# A nanobody on the helical face of a GAF domain

The surface covered by this nanobody lay mainly on two helical stretches of a bacterial GAF domain-containing protein, one near each end of the chain. Both carried many charged side chains, and the C-terminal stretch also exposed a hydrophobic patch. All structures and binding changes described here were computed, not measured.

Target sequence: MKKTEALKQMNRQLESLIAGEKNTIANLSNAAALLAHQLPDVSWAGFYLYDRQADHLVLGPFQGKPACIRIPNGKGVCGAAFAKKETLIVGDVHTFKGHIACDADSNAEIVIPLEKDGIYFGVLDIDSTTHHRFDQVDQLYLEDFVRILIENIDVLSVIEVY

Starting nanobody: QVQLQESGGGLVQAGGSLRLSCAASGTNFSDYPSGWYRQAPGKEREFVAAINWRKTKVYADSVKGRFTISRDNAKNTVYLQMNSLKPEDTAVYYCAVDNFSSGDDDEPEYWGQGTQVTVSS

Backbone model:
Amino acid sequence: MKKTEALKQMNRQLESLIAGEKNTIANLSNAAALLAHQLPDVSWAGFYLYDRQADHLVLGPFQGKPACIRIPNGKGVCGAAFAKKETLIVGDVHTFKGHIACDADSNAEIVIPLEKDGIYFGVLDIDSTTHHRFDQVDQLYLEDFVRILIENIDVLSVIEVY
Amino acid sequence: QVQLQESGGGLVQAGGSLRLSCAASGTNFSDYPSGWYRQAPGKEREFVAAINWRKTKVYADSVKGRFTISRDNAKNTVYLQMNSLKPEDTAVYYCAVDNFSSGDDDEPEYWGQGTQVTVSS
């Protein structure tokens, strides 16, 4: 199966999984599981959600090894992507200035900000033990994954918890 | 019903530029990955460029640095700016939208009719 076919199929599966479901924790949990099970060469997939009072990203639903609970805004790949409001692809995390090593076996990372109606409320974070695992094709379809997911999230309910 | 209409093709000398346009109805380019494919005579259709809802762009290696994809959401139109054209770029160029559908989708779901680009030496 070609890379683009697999990514499109995963996005279609997400749409079906979350259809009609309003519980944010359930949707984020299933999304993380789908990423971890459908993407080849992924060691960690999950979400960090923004705590506006503390100015931190806080660990949300995920699949993989235990991770850092809190990442300061602007720090690490996750914090940098959130602060810049743009997707970051890092082919080798050990060359990234300010890298936070939550998993010593992680070598590549893609981080996608979560945004709805102008409100940035977190990031999707995906790691691999394979260097340069993620490219712009991954970014294109994973940003589409995020769009599908966010359609079923009530952002106000998320930011009121944090 | 999704409809895609390409325009802007034509004859150009090597080293020249062309800008292709693709207008859509029945879908919004801002909602799905969309882009350009091309087919030269006797060859299979090949990927050229794509853009998604966040304006993330992907290019085939053969056109990287020479072609630029963009989108105008107000006009529901996707563009392909083609610079430094080579005779090898001669092909019918197709606009496509890759919305999700059930089944075994290997390729975009909807295609335009195509526009001819001919690059003379």

Residues are numbered sequentially along each chain, not by an antibody scheme. At the start, the binder's CDR1 and CDR2 loops faced the C-terminal helix, while CDR3 reached across to the N-terminal one. Each mutant was made from, and compared with, the current lead, meaning the best design up to that point.

## CDR3 and the N-terminal helix

The first mutant was D98F/S101P/D106T. In the binder, Asp98 had formed a salt bridge with target Lys8, Ser101 had no lasting partner, and Asp106 had rested against the target's like-charged Glu5. Adding these changes was predicted to make binding far weaker. The mutant could not be placed reliably on the target. Loss of the salt bridge was a plausible cause, though proline could also have distorted the loop.

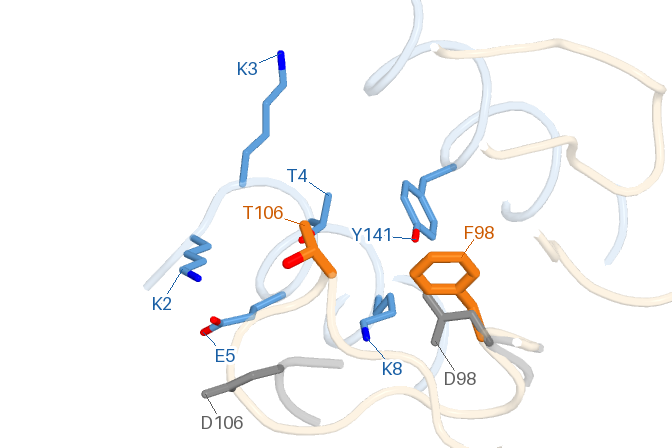
D98F and D106T overlaid on the earlier pose near target Glu5 and Lys8, with old side chains in gray, new ones in orange and target residues in blue. These views use one predicted model apiece and draw its polar contacts as dashes; the discussion ignores those that don't recur across predictions.

D98T/S101M/S102Y replaced the same Asp98 and Ser101, along with Ser102, which had grazed target Arg12. As a result, computed affinity decreased. No dependable pose emerged. Both mutants so far had removed the acid facing Lys8, which suggested that it mattered, although neither tested it alone.

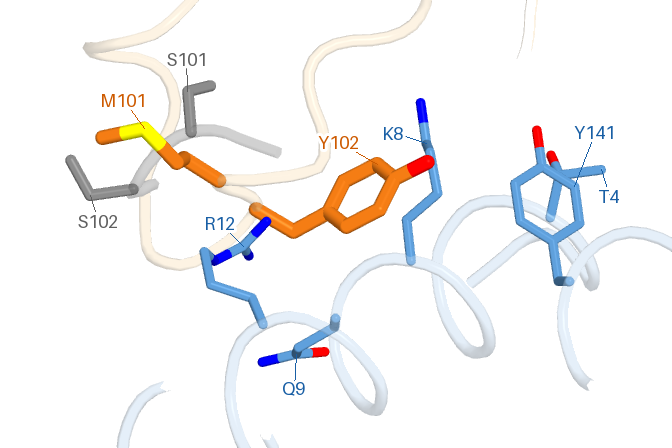
S101M and S102Y overlaid on the earlier pose, with target Lys8, Gln9 and Arg12.

## CDR2 and the outer part of CDR3

K57Y changed a binder lysine that had only brushed target Gln136. The prediction: a worse binder. The pose became uncertain, and so faint an original contact did not explain the loss.

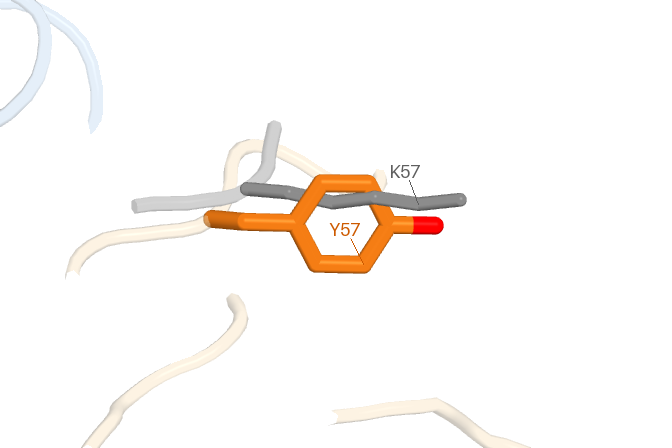
K57Y, with no target residue near enough to be drawn.

Next came P33L/N52Y/W53E. Binder Pro33 had leaned on target Asp144. Binder Asn52 had lain against target Leu140, hydrogen bonding to its backbone and to Glu143. Binder Trp53 had covered target Glu143 and Arg147 and bonded to the Glu143 backbone. Adding the three changes was expected to weaken binding greatly. No trustworthy pose was found. A bulky tyrosine or a new acid near Glu143 may have disrupted the hydrogen bonds, but the effects could not be separated.

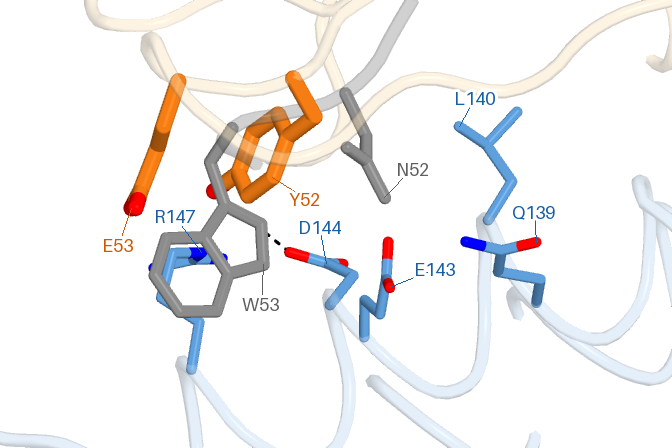
N52Y and W53E beside target Leu140, Glu143, Asp144 and Arg147.

D106E lengthened the binder acid next to target Glu5. With this change, predicted affinity held about level. Glu106 made no lasting contact. Elsewhere, binder Pro108 met target Arg12 and binder Glu109 paired with target Lys8, while binder Phe100 left target Asp144. These shifts may have cancelled out.

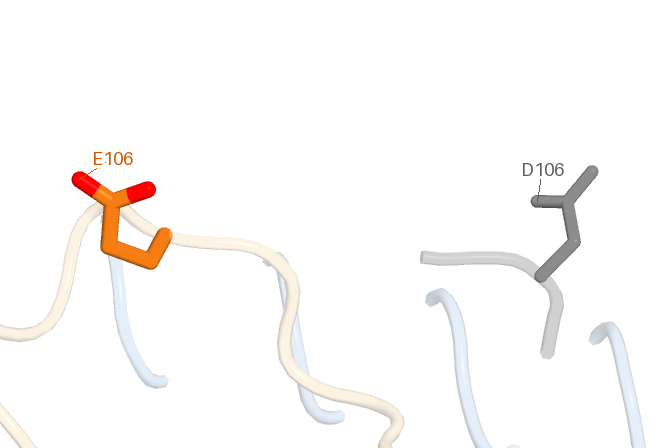
D106E, with the old binder overlaid on the new pose and no target residue close enough to show.

R54M removed a binder arginine that had touched target Glu143 and hydrogen bonded to the backbone of target Pro113. The modelled result: a worse binder. Its placement was unresolved. Methionine offers neither a positive charge nor a side-chain hydrogen bond donor, so it probably suited the surroundings of Glu143 less well.

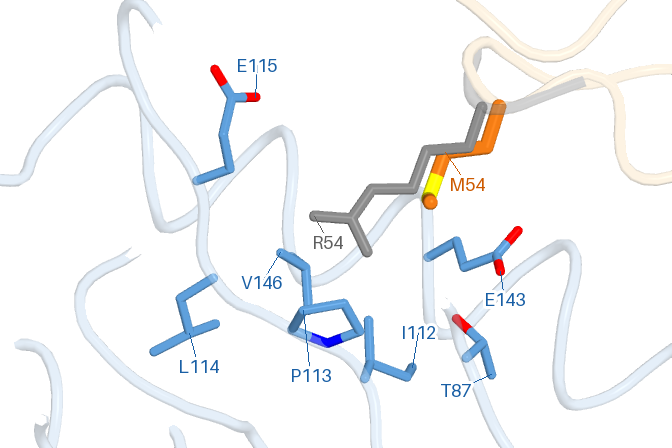
R54M near target Pro113, Glu115 and Glu143.

S101R put a long, basic side chain where the binder's serine had no steady partner. Adding it made essentially no difference to predicted binding. Arg101 just reached target Glu15, and such an opposite charge presumably offered little without a close pairing.

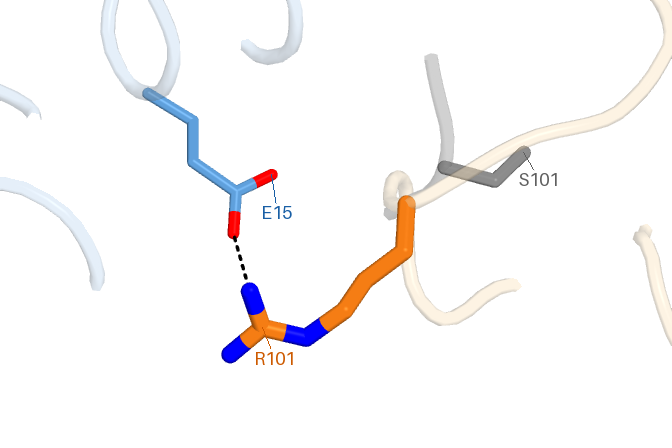
S101R and target Glu15, with the old binder overlaid on the new pose.

T56K replaced a binder threonine that had nestled against target Gln139 and Leu140 and hydrogen bonded to Gln139 and Glu143. As a result, modelled affinity fell sharply. The complex could not be modelled with confidence. Although lysine might seem a natural partner for Glu143, it was probably too long for a site where a short hydroxyl side chain already fitted.

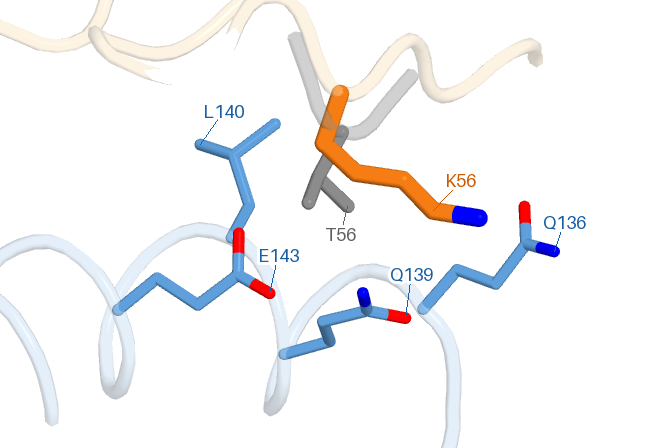
T56K among target Gln136, Gln139, Leu140 and Glu143.

D106S removed the binder's negative charge beside target Glu5. The prediction: no real change in binding. Ser106 still touched Glu5, and binder Asp105 gained a backbone hydrogen bond to target Lys8 and a contact with Gln9. Since aspartate, glutamate and serine fared alike, repulsion here probably cost little. The starting design remained the current lead.

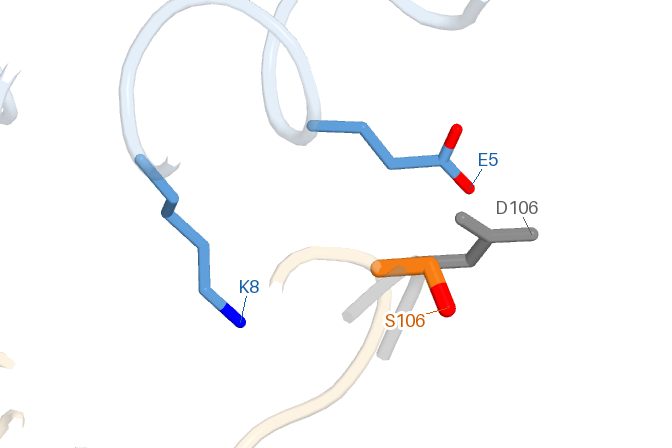
D106S beside target Glu5 and Lys8.

## Between the helices and around target Leu140

F100Y added a hydroxyl to a binder ring that had spanned both helices, touching target Lys8, Asn11, Asp144 and Ile148. Adding it was predicted to make binding tighter, and this mutant became the current lead. Tyr100 stayed against Lys8, Asn11 and Asp144 but left Ile148. The hydroxyl may have suited these polar neighbours, although no new hydrogen bond appeared at this stage.

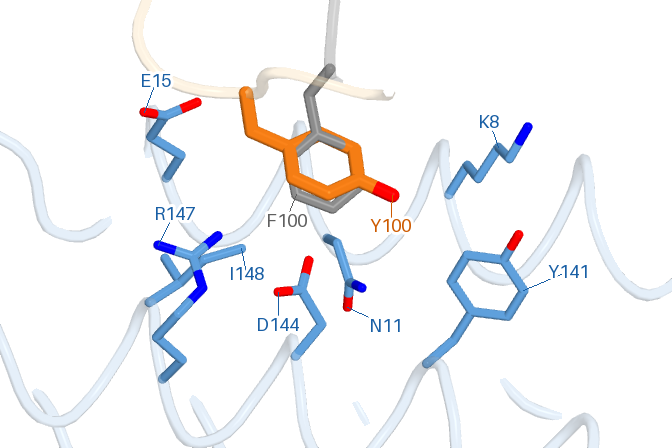
F100Y among target Lys8, Asn11, Asp144 and Ile148.

I51N/S101Q changed the binder's Ile51, which had skimmed target Leu140, and its unengaged Ser101. As a result of the pair, computed affinity decreased. Asn51 still skimmed Leu140 and Gln101 found no partner, but binder Trp53 no longer lay against target Glu143. Position 51 usually points into a nanobody's core, so a polar residue there may have unsettled CDR2, though it was not tested alone.

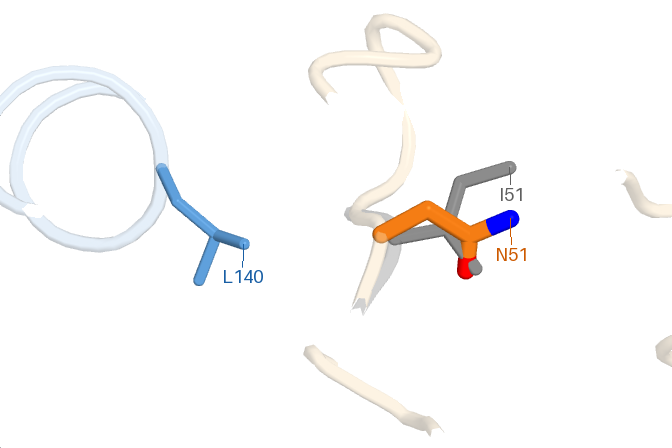
I51N near target Leu140.

N52T/S102L altered the binder asparagine bonded to target Leu140 and Glu143, and the serine that had grazed target Arg12. The computed outcome: a far worse binder. No reliable pose remained to inspect. One possibility was that threonine, shorter and branched, could not reproduce the amide's hydrogen bonds.

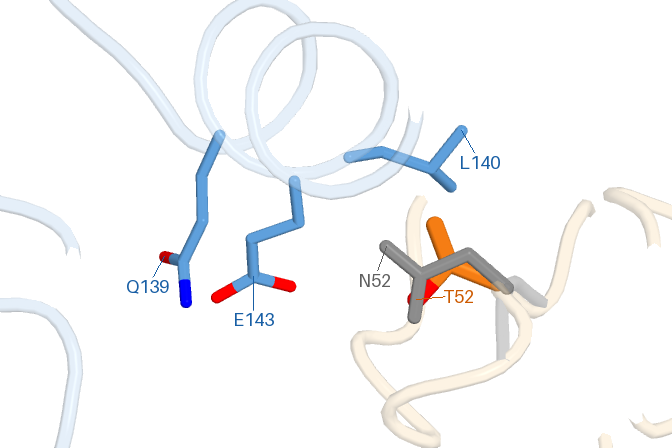
N52T overlaid on the earlier pose, with target Gln139, Leu140 and Glu143.

D31T/I51V/D98E involved all three binder loops. Asp31 had made a backbone hydrogen bond to target Arg147, Ile51 had skimmed target Leu140, and Asp98 had paired with target Lys8. Adding these changes was expected to tighten binding, and all three joined F100Y in the current lead. Thr31 kept the backbone bond and also leaned on Arg147, Val51 behaved like isoleucine, and Glu98 touched Lys8 without a salt bridge. Binder Tyr37 gained a hydrogen bond to Lys8 and binder Pro108 met target Arg12, while binder Arg54 lost its bond to target Pro113. The gain may have come from this wider resettling, and no single change could be credited.

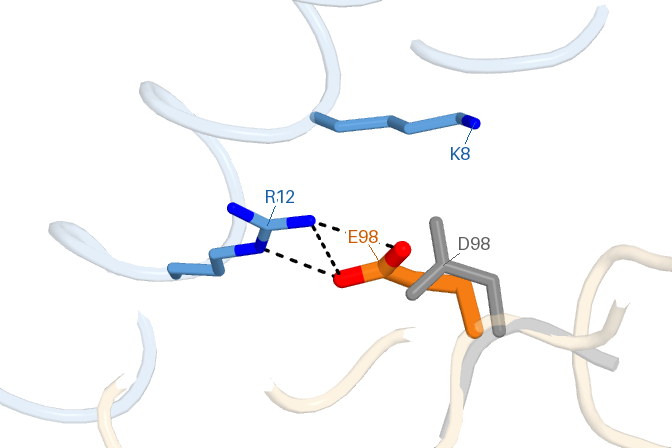
D98E with target Lys8 and Arg12.

N52V changed only the binder asparagine that had bonded to the target's Leu140 backbone and Glu143. As a result, predicted affinity dropped steeply. The mutant had no convincing pose. Valine's side chain cannot hydrogen bond, and this single change was the clearest evidence that the site depended on the amide.

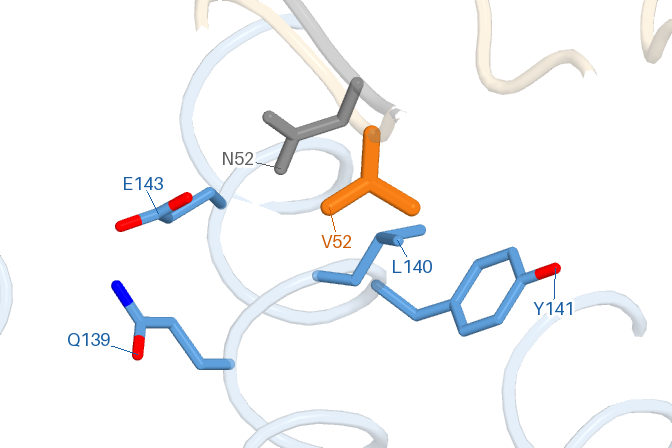
N52V overlaid on the earlier pose, with target Gln139, Leu140, Tyr141 and Glu143.

Y32I/N52M/V58P replaced that asparagine together with binder Tyr32, which had rested on target Arg147, and binder Val58, which had covered target Gln136, Val137 and Leu140. The prediction: a much worse binder. Its position on the target was uncertain. Losing Asn52 might have been enough, though proline could also have disturbed the strand at position 58.

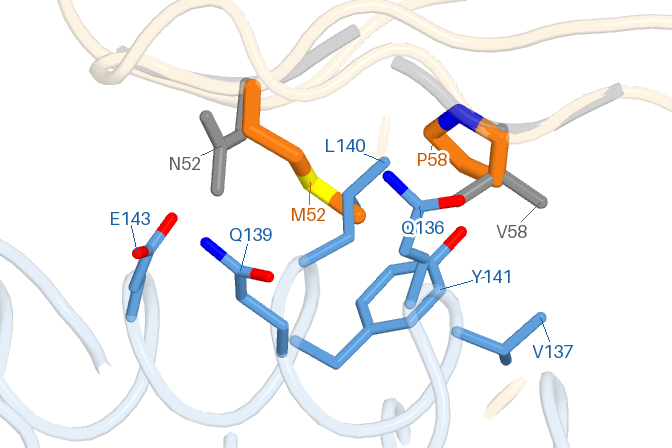
N52M and V58P overlaid on the earlier pose, with target Gln136, Val137, Leu140 and Glu143.

## CDR1 and the charged edges of the site

T31I/P33V changed the binder threonine that had engaged target Arg147 and the proline that had leaned on target Asp144. Adding the pair was predicted to make binding tighter, and both were carried into the current lead. Ile31 only brushed Arg147, while Val33 settled against target Leu140 and Tyr141. Binder Tyr32 reached target Ile148, and binder Tyr100 and Ser102 gained hydrogen bonds to target Asn11 and Glu15, respectively. In exchange, binder Trp53 let go of target Glu143, and binder Glu98 left target Lys8. Better coverage of the hydrophobic patch was a likely reason, but neither change was tested separately.

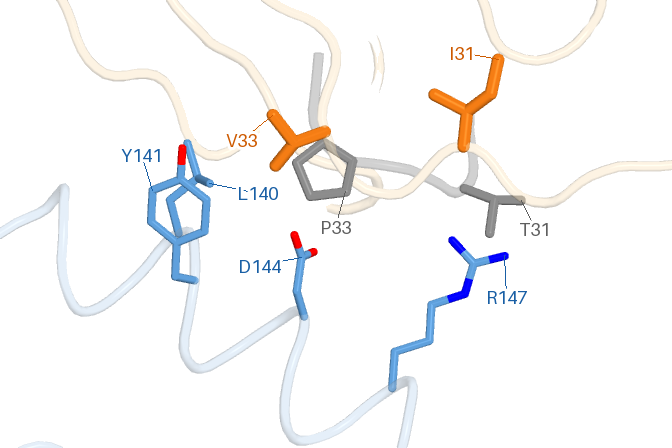
T31I and P33V with target Leu140, Tyr141, Asp144 and Arg147.

S102L now came alone, replacing a binder serine that by this point touched target Ser16 and bonded to target Glu15 through both backbone and side chain. As a result, modelled affinity increased, and the mutant became the current lead. Leu102 itself had no steady partner. However, the backbones of binder Ile31 and Val33 gained hydrogen bonds to target Arg147 and Asp144, respectively, and binder Trp53 regained its bond to the Glu143 backbone. Releasing CDR3 from Glu15 may have let the other loops seat better. This also pointed to N52T as the problem in N52T/S102L, although the background had differed.

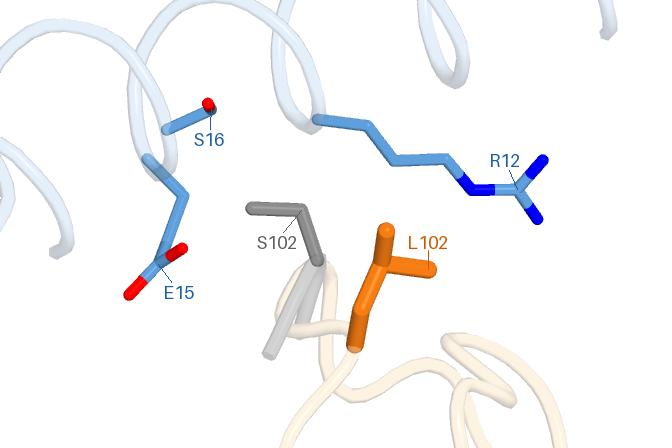
S102L near target Arg12, Glu15 and Ser16.

W53E replaced the binder tryptophan that had bonded to the target's Glu143 backbone and lain across Asp144 and Arg147. The computed result: a worse binder. Glu53 formed a salt bridge with Arg147, and binder Glu98 switched its own from target Arg12 to Lys8. Binder Tyr100 touched target Glu15 but lost its hydrogen bonds to Asn11 and Asp144. The new charge pair apparently did not make up for the broad ring and the lost bonds.

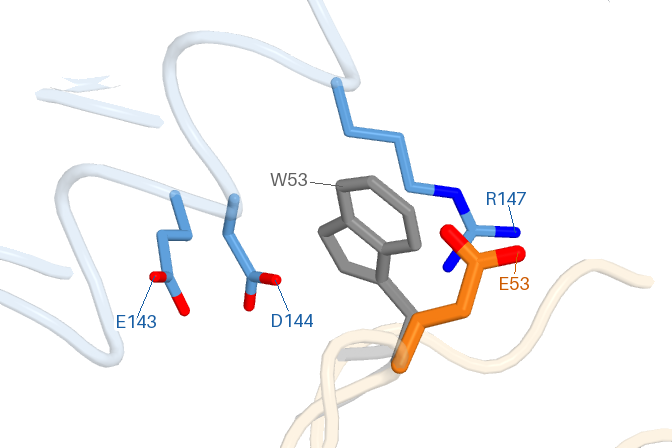
W53E beside target Glu143, Asp144 and Arg147.

## The interface as a whole

The best design was the lead reached with S102L. It carried D31I/P33V/I51V/D98E/F100Y/S102L relative to the starting nanobody and was predicted to bind far better.

Final nanobody: QVQLQESGGGLVQAGGSLRLSCAASGTNFSIYVSGWYRQAPGKEREFVAAVNWRKTKVYADSVKGRFTISRDNAKNTVYLQMNSLKPEDTAVYYCAVENYSLGDDDEPEYWGQGTQVTVSS

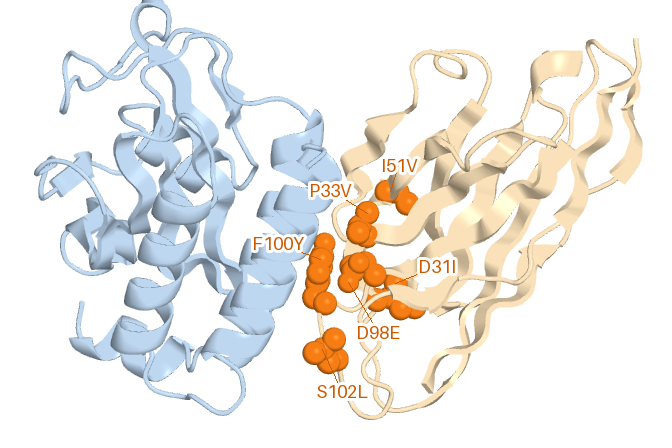
The final complex, with the target in pale blue, the binder in pale orange and side chains that differ from the start as orange spheres.

The predictions favored keeping CDR2's grip on the target's Gln139, Leu140 and Glu143. In the binder, that meant an amide at 52, a short hydroxyl side chain at 56, tryptophan at 53 and arginine at 54, with Val58 covering the neighbouring hydrophobic surface. Lysine also fared better than tyrosine at 57, for unclear reasons.

Around that core, the predictions favored tyrosine at binder position 100, which in the final model linked the helices by hydrogen bonding to target Asn11 and Asp144. On the weaker evidence of combined changes, they favored small hydrophobic residues at 33 and 51 and an acid at 98 facing target Lys8 or Arg12. Binder position 31 bonded through its backbone, and leucine at 102 seemed to help indirectly.

They disfavored replacing Asn52, putting a long side chain at 56, or trading Trp53 for a salt bridge. Adjusting charge at the loosely engaged positions 101 and 106 brought no predicted gain. On this target, close fit and well-placed hydrogen bonds appeared to matter more than adding opposite charges.